Interviewer: The target is adenine DNA glycosylase from Thermococcus: METPDENTELIEFFVNSLLSWYYQNGRNFPWRETRDPYRILVAELMLQRTKASQVVPVYLEFIKEFPDVLSLSRASPERIREYFSRLGLEWRAEKVLALAKILAEKYEGRIPCDRKELLSLPGIGQYISAAVLSFACDVPVAVVDSNVVRVLSRYFGVTPKGEGRRDRKILGLASKILPKHSHREYNFAIIDFAALICTPKKPKCKRCPLREKCSNKLL

The starting binder is a nanobody, numbered sequentially along its chain: QVQLVESGGGLVQPGGSLRLSCAASGFTSSLKVIAWFRQAPGKEREGVSWLLIEINATTYVDSVKDRFTISRHNANNTVYLQMNMLKPEDTAIYYCAASTAFFPRNNIEGFLYWGQGTQVTVSS

Predicted structure:
Amino acid sequence: METPDENTELIEFFVNSLLSWYYQNGRNFPWRETRDPYRILVAELMLQRTKASQVVPVYLEFIKEFPDVLSLSRASPERIREYFSRLGLEWRAEKVLALAKILAEKYEGRIPCDRKELLSLPGIGQYISAAVLSFACDVPVAVVDSNVVRVLSRYFGVTPKGEGRRDRKILGLASKILPKHSHREYNFAIIDFAALICTPKKPKCKRCPLREKCSNKLL
Amino acid sequence: QVQLVESGGGLVQPGGSLRLSCAASGFTSSLKVIAWFRQAPGKEREGVSWLLIEINATTYVDSVKDRFTISRHNANNTVYLQMNMLKPEDTAIYYCAASTAFFPRNNIEGFLYWGQGTQVTVSS
Repeated sequence: METPDENTELIEFFVNSLLSWYYQNGRNFPWRETRDPYRILVAELMLQRTKASQVVPVYLEFIKEFPDVLSLSRASPERIREYFSRLGLEWRAEKVLALAKILAEKYEGRIPCDRKELLSLPGIGQYISAAVLSFACDVPVAVVDSNVVRVLSRYFGVTPKGEGRRDRKILGLASKILPKHSHREYNFAIIDFAALICTPKKPKCKRCPLREKCSNKLL
Repeated sequence: QVQLVESGGGLVQPGGSLRLSCAASGFTSSLKVIAWFRQAPGKEREGVSWLLIEINATTYVDSVKDRFTISRHNANNTVYLQMNMLKPEDTAIYYCAASTAFFPRNNIEGFLYWGQGTQVTVSS
């Protein structure tokens, strides 16, 4: 016999509060205005360790010059390096070109909407594969980075073991709480919430929509 | 492909109540947000209340919080705006609007479907 699931109530409050907060306070970026897997993949490759505001102009110029996989697969490595050096990511240029060539040759210029195929591609790890699946492919996958781990750990009172974004308990929780129909917007919501409210230092708990049920609220 | 029809407007004294209705028809399964906007004479159209359909969550502009309630009755595809403690500054044409996209609420251009509006007048 199952007891009433208090975790269901905590999960519903978490998801609904984040979606409502995001609707009121969320950030807009050009890569959030498309479902094109190529444009989303380009954005995610650029966002690694770079502020989103710095990525915006580089991303827009890049997709204008290289609007699809085929055009990128024909680009010179030097040209790709020029774009990525503006973000401090010039070492990625060879992998980006290799990625584009594999997509052109093996996938006919399409980005696969399959987790195993995405993970087999150079430069695509757990985070980028989840982002493509959720943001472009309408596949309900949780996007998890260290910021998301922080939010989940604080709210649910869970201590990750080792590197949290690889911790099976955290990943299981992230998958369990993911809404099936608004997973894309939920992933945007938790990313923005971690950046704007539940920050690493001095989280803004007085303005936090989750405060009522948060396990780790500041006094 | 979505049609929205408002009703329930009228003349009311300050402190009174009105209930607006928005009947939705057509291809409504794609809708993600239904909202009420209002436009007072000489002013720009402003959002009043929003209903996030999938999670049945609501949000309000501060000036109507605790006085207005947006709700949905699934049986007849109708969204309501219960307006209590009405003030003269609530006088406006009220519009029902709907979106198939889930953008932050300040993005009014995301609302593709609009009703024709219903007049609410609050006067002594």

Where do they meet?

Designer: The target offers helical residues Asn16, Leu19, Ser20, Tyr22, Tyr23, Gln24 and Glu185, and loop residues including Gly26, Asn28, Glu33, His181 and Ser182. All three of the binder's CDR loops reach this site. Every structure and outcome here comes from computation, not measurement.

Interviewer: What does L52Y do in the binder's CDR2?

Designer: It ranks lower than the start, which remains the working design. Leu52 packs against target Tyr23, whereas the tyrosine variant has no reliable pose. The larger ring may not fit.

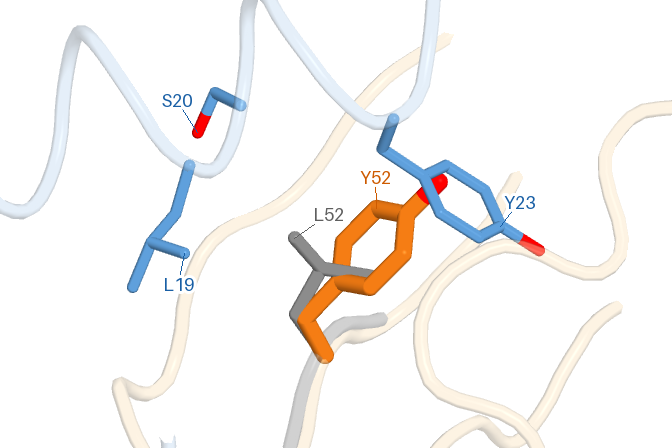
L52Y overlaid on the earlier pose, with the old side chain gray, the new one orange, and target Leu19, Ser20 and Tyr23 blue. In every panel, a dashed line is a polar contact in that particular model; a bond that most other predictions lack is treated as absent in the text.

Interviewer: And E54D in CDR2 with N106S in CDR3?

Designer: The pair ranks higher and becomes the working design. Asp54 keeps the glutamate's hydrogen bond to target Ser182. Ser106 bonds to target Asn28, where the asparagine had no steady partner. Binder Lys32 also loses a like-charge encounter with target Arg35. Either mutation could contribute.

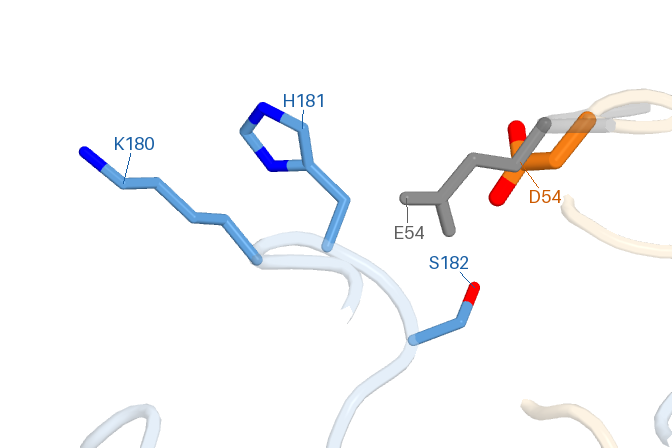
E54D beside target Lys180, His181 and Ser182.

Interviewer: What about I55Y with F102L?

Designer: That variant ranks lower. Ile55 in CDR2 rests on target Asn16, Leu19 and Ser20, and Phe102 in CDR3 on Leu19, Tyr23 and Glu185. Enlarging one and shrinking the other may spoil the fit around Leu19, but the pose is uncertain and their effects are inseparable.

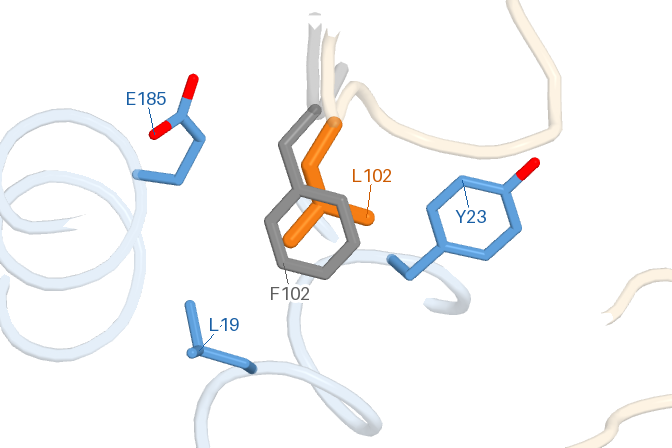
F102L with target Leu19, Tyr23 and Glu185.

Interviewer: How does S106A compare?

Designer: It ranks lower. Alanine lacks the hydroxyl and loses the bond to target Asn28, which suggests that bond is useful here. Elsewhere, binder Phe102 gains contact with target Ser182, while binder Thr59 stops packing on Tyr23.

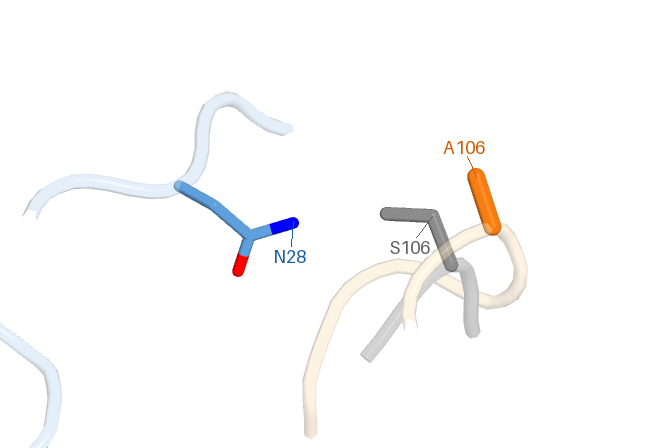
S106A near target Asn28.

Interviewer: Suppose CDR3 takes F103H and R105L.

Designer: The ranking falls much lower. Phe103 only grazes target Tyr23, Arg32 and Glu33. Arg105 lies against Tyr23 and Gln24, with a backbone-to-backbone hydrogen bond to Tyr23. Leucine could in principle keep that bond, but no dependable pose emerges to show which mutation hurts.

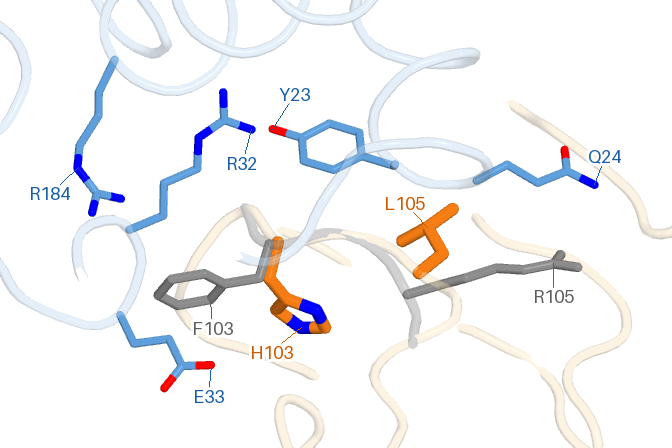
R105L and F103H with target Tyr23, Gln24, Arg32, Glu33 and Arg184.

Interviewer: What happens with N107Y, also in CDR3?

Designer: It ranks higher and joins the working design. Asn107 hardly reaches target Asn28 and Glu33, while tyrosine packs on both and hydrogen-bonds to Glu33. Its long ring and polar tip seem to suit this loop, even though binder Pro104 and Ser106 lose their contacts with Asn28.

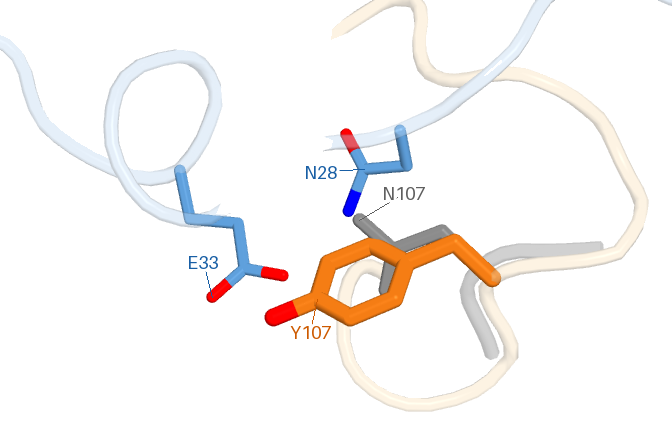
N107Y alongside target Asn28 and Glu33.

Interviewer: And L52D together with D54N?

Designer: They rank far lower, without a credible pose. Asparagine could still offer a hydrogen bond to target Ser182, as Asp54 does, but aspartate at 52 replaces a hydrocarbon contact on target Tyr23 with a charge. I suspect the cost of burying it, though the pair cannot settle that.

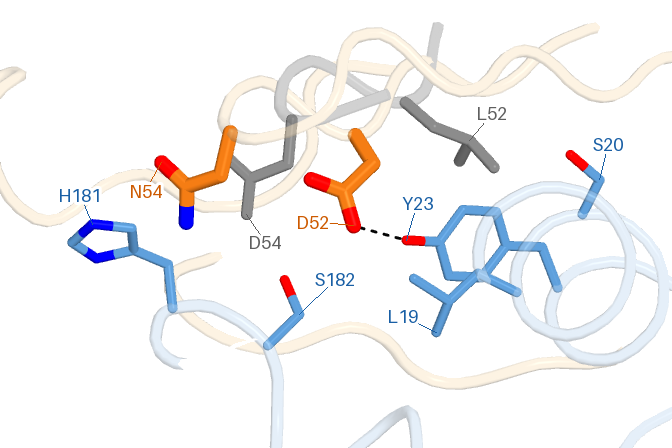
L52D and D54N with target Leu19, Ser20, Tyr23, His181 and Ser182.

Interviewer: What does the reversal D54E give?

Designer: About the same rank, so Asp54 stays. Glutamate keeps the bond to target Ser182 and adds packing on His181. Binder Lys32 gains a salt bridge to target Glu185 but also nears the positive Arg35, and binder Arg105 leaves Gln24. The tie hints that N106S drove the earlier paired gain.

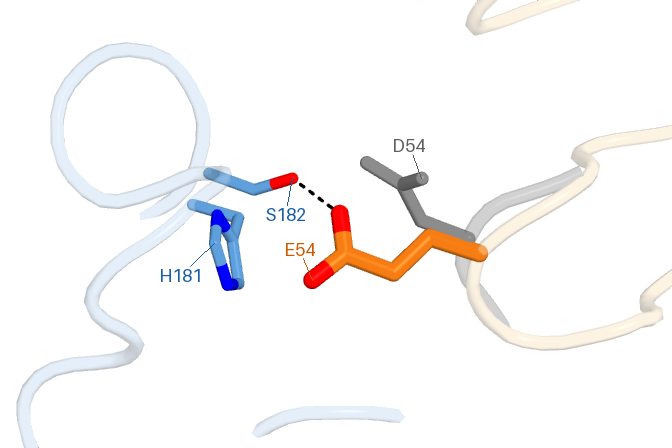
D54E next to target His181 and Ser182.

Interviewer: How does F102S fare?

Designer: It ranks much lower, and its placement is unresolved. Phenylalanine spans target Leu19, Tyr23 and Glu185, and a small polar serine probably leaves that largely nonpolar patch uncovered.

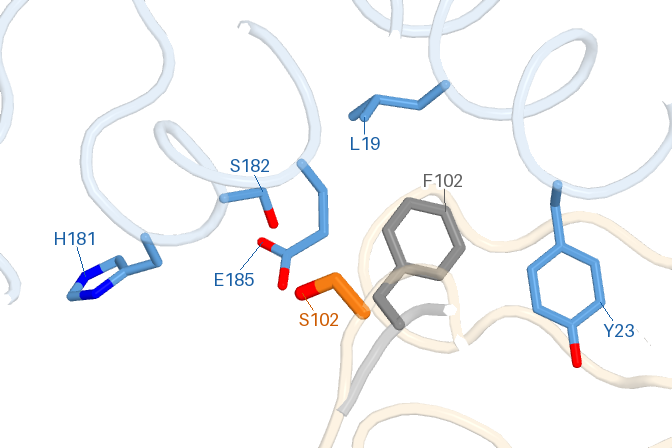
F102S overlaid on the earlier pose, with target Leu19, Tyr23, His181, Ser182 and Glu185.

Interviewer: And F102R?

Designer: This too ranks far lower. Arginine might in principle pair with target Glu185, but no convincing pose forms. With the serine result, that suggests the site needs the flat, nonpolar ring against Leu19 and Tyr23, which length and charge cannot replace.

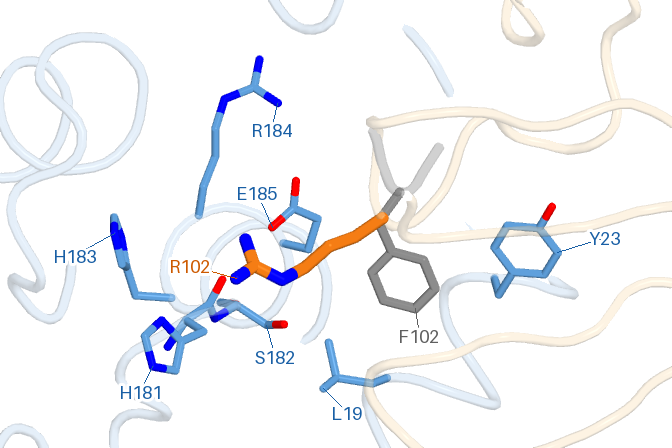
F102R overlaid on the earlier pose, with target Leu19, Tyr23 and His181 through Glu185.

Interviewer: What about I55D?

Designer: It ranks far lower, with no trustworthy pose. Isoleucine covers target Asn16, Leu19 and Ser20 on the helix. Aspartate is shorter and charged, so it likely gives up that packing and resists being shielded from water beside Leu19.

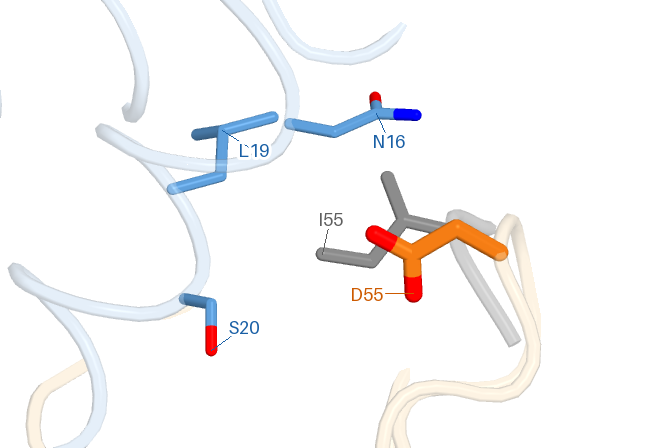
I55D overlaid on the earlier pose, with target Asn16, Leu19 and Ser20.

Interviewer: Where does D54S land?

Designer: Roughly level with the working design, which keeps Asp54. The hydrogen bond to target Ser182 fades to a light touch, while binder Phe102 picks up target Tyr22. With aspartate, glutamate and serine ranking alike, neither that bond nor the charge looks essential.

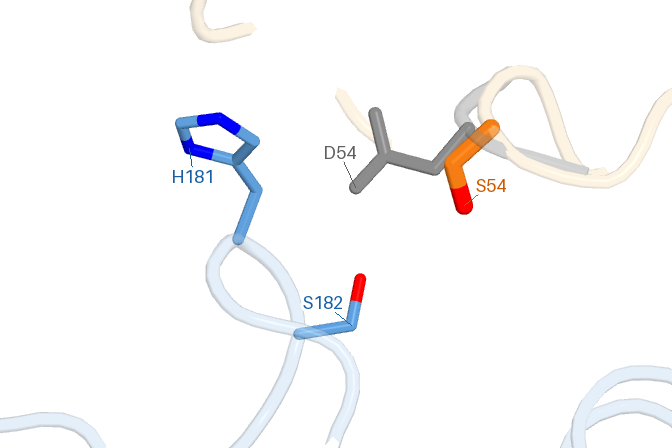
D54S near target His181 and Ser182.

Interviewer: What does W50S do in CDR2?

Designer: It ranks far higher and is carried forward. Tryptophan packs on target Tyr23, while serine both touches it and hydrogen-bonds to it. Binder Leu52 now reaches target Ser20, Phe102 reaches Tyr22, and Ser106 regains its bond to Asn28. Removing bulk may let the binder settle better around Tyr23. That apparently outweighs the hydrogen bonds lost from binder Lys32, Asp54 and Thr59 to the target's His181 backbone, Ser182 and Gln24, respectively.

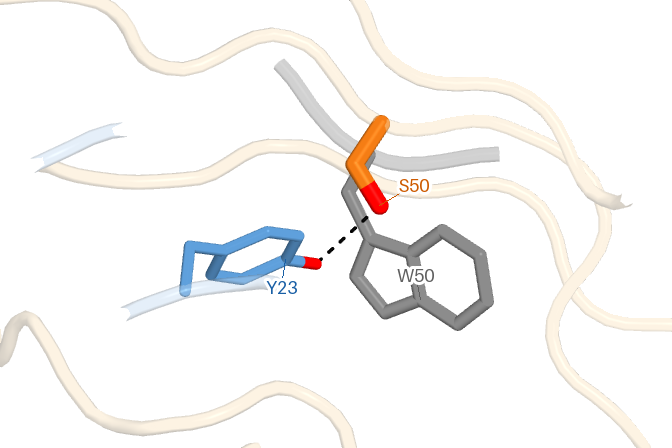
W50S beside target Tyr23.

Interviewer: And F103W with Y107M?

Designer: Together they rank much lower. Position 103 only brushes the target, at Tyr22 and Tyr23 before and at Tyr23 and Arg32 after. Met107 packs on target Asn28 and Glu33, as tyrosine does, and binder Phe102 loses Tyr22. These modest shifts neither explain so large a drop nor single out one mutation.

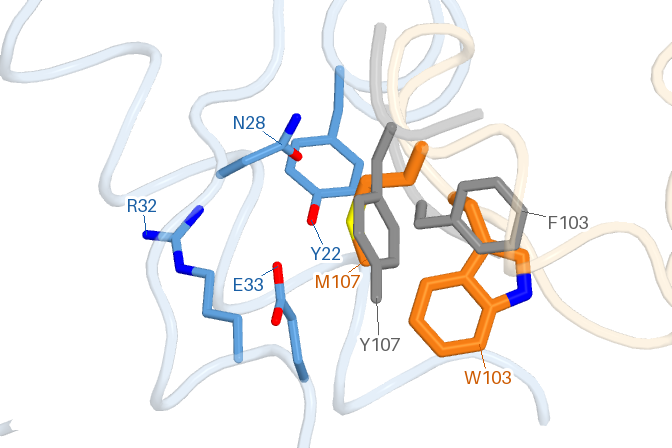
Y107M and F103W with target Tyr22, Asn28, Arg32 and Glu33.

Interviewer: How does F103D do alone?

Designer: It ranks far lower, and the pose becomes uncertain. Phe103 merely skims target Tyr22 and Tyr23, so lost contact is a poor explanation. The ring may instead support the shape of CDR3.

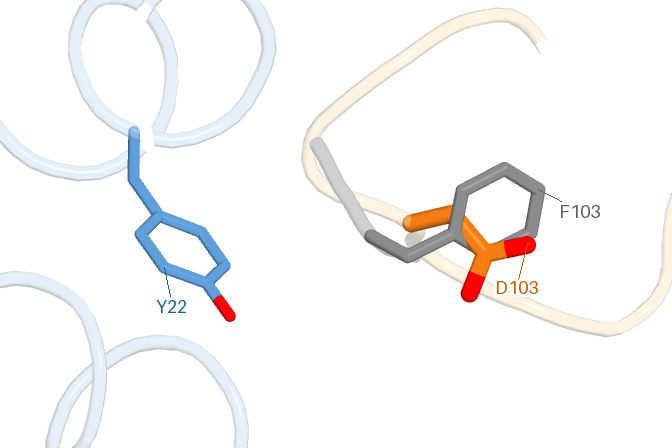
F103D near target Tyr22.

Interviewer: And F103V?

Designer: Again far lower, with no settled pose. Valine is nonpolar, so charge alone cannot account for this position's sensitivity. Phenylalanine's particular size and shape may matter, which its faint contacts with target Tyr22 and Tyr23 would not reveal.

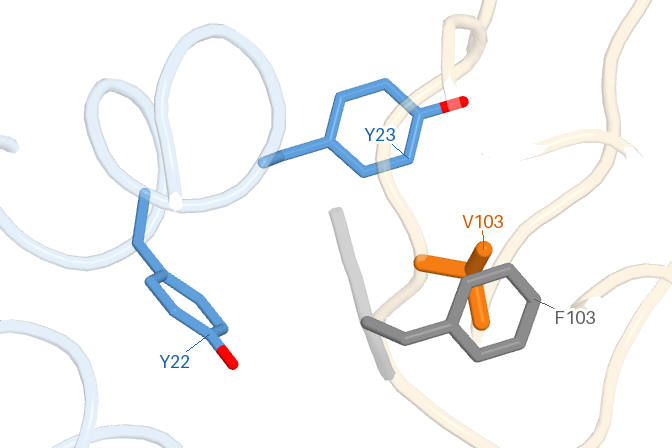
F103V overlaid on the earlier pose, with target Tyr22 and Tyr23.

Interviewer: Which design is best overall?

Designer: The one carrying W50S, E54D, N106S and N107Y, which ranks far higher than the start and has a confidently predicted interface: QVQLVESGGGLVQPGGSLRLSCAASGFTSSLKVIAWFRQAPGKEREGVSSLLIDINATTYVDSVKDRFTISRHNANNTVYLQMNMLKPEDTAIYYCAASTAFFPRSYIEGFLYWGQGTQVTVSS

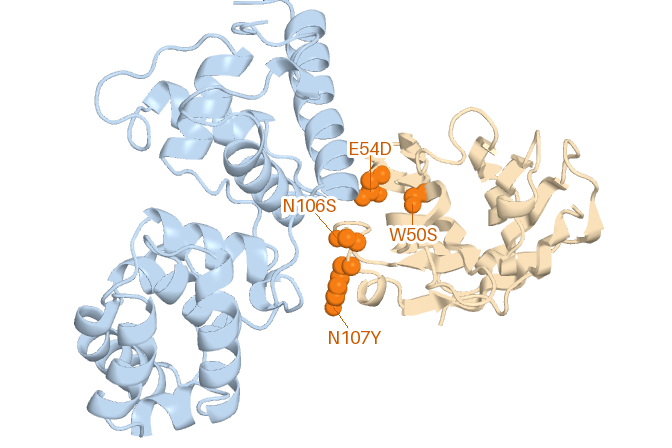
The whole final complex, with the target pale blue, the binder pale orange and side chains that differ from the start as orange spheres.

Interviewer: What does this target want from a binder?

Designer: The predictions favor a close fit around target Tyr23. Binder Val33, Leu52, Thr59, Phe102 and Arg105 pack on it, while a small Ser50 and the backbone of Arg105 supply hydrogen bonds. Along the same helix, they favor aliphatic Leu52 and Ile55 and aromatic Phe102, which together cover target Leu19 and Ser20. At the target's loop, binder Pro104 lies on Gly26 and Asn28, a hydroxyl at 106 bonds to Asn28, and a tyrosine at 107 covers Asn28 and Glu33. Binder position 54 tolerates aspartate, glutamate or serine.

The predictions argue against bulky tryptophan at 50 or tyrosine at 52, aspartate at 55, and serine or arginine at 102. They also favor keeping Phe103, however little of the target it touches.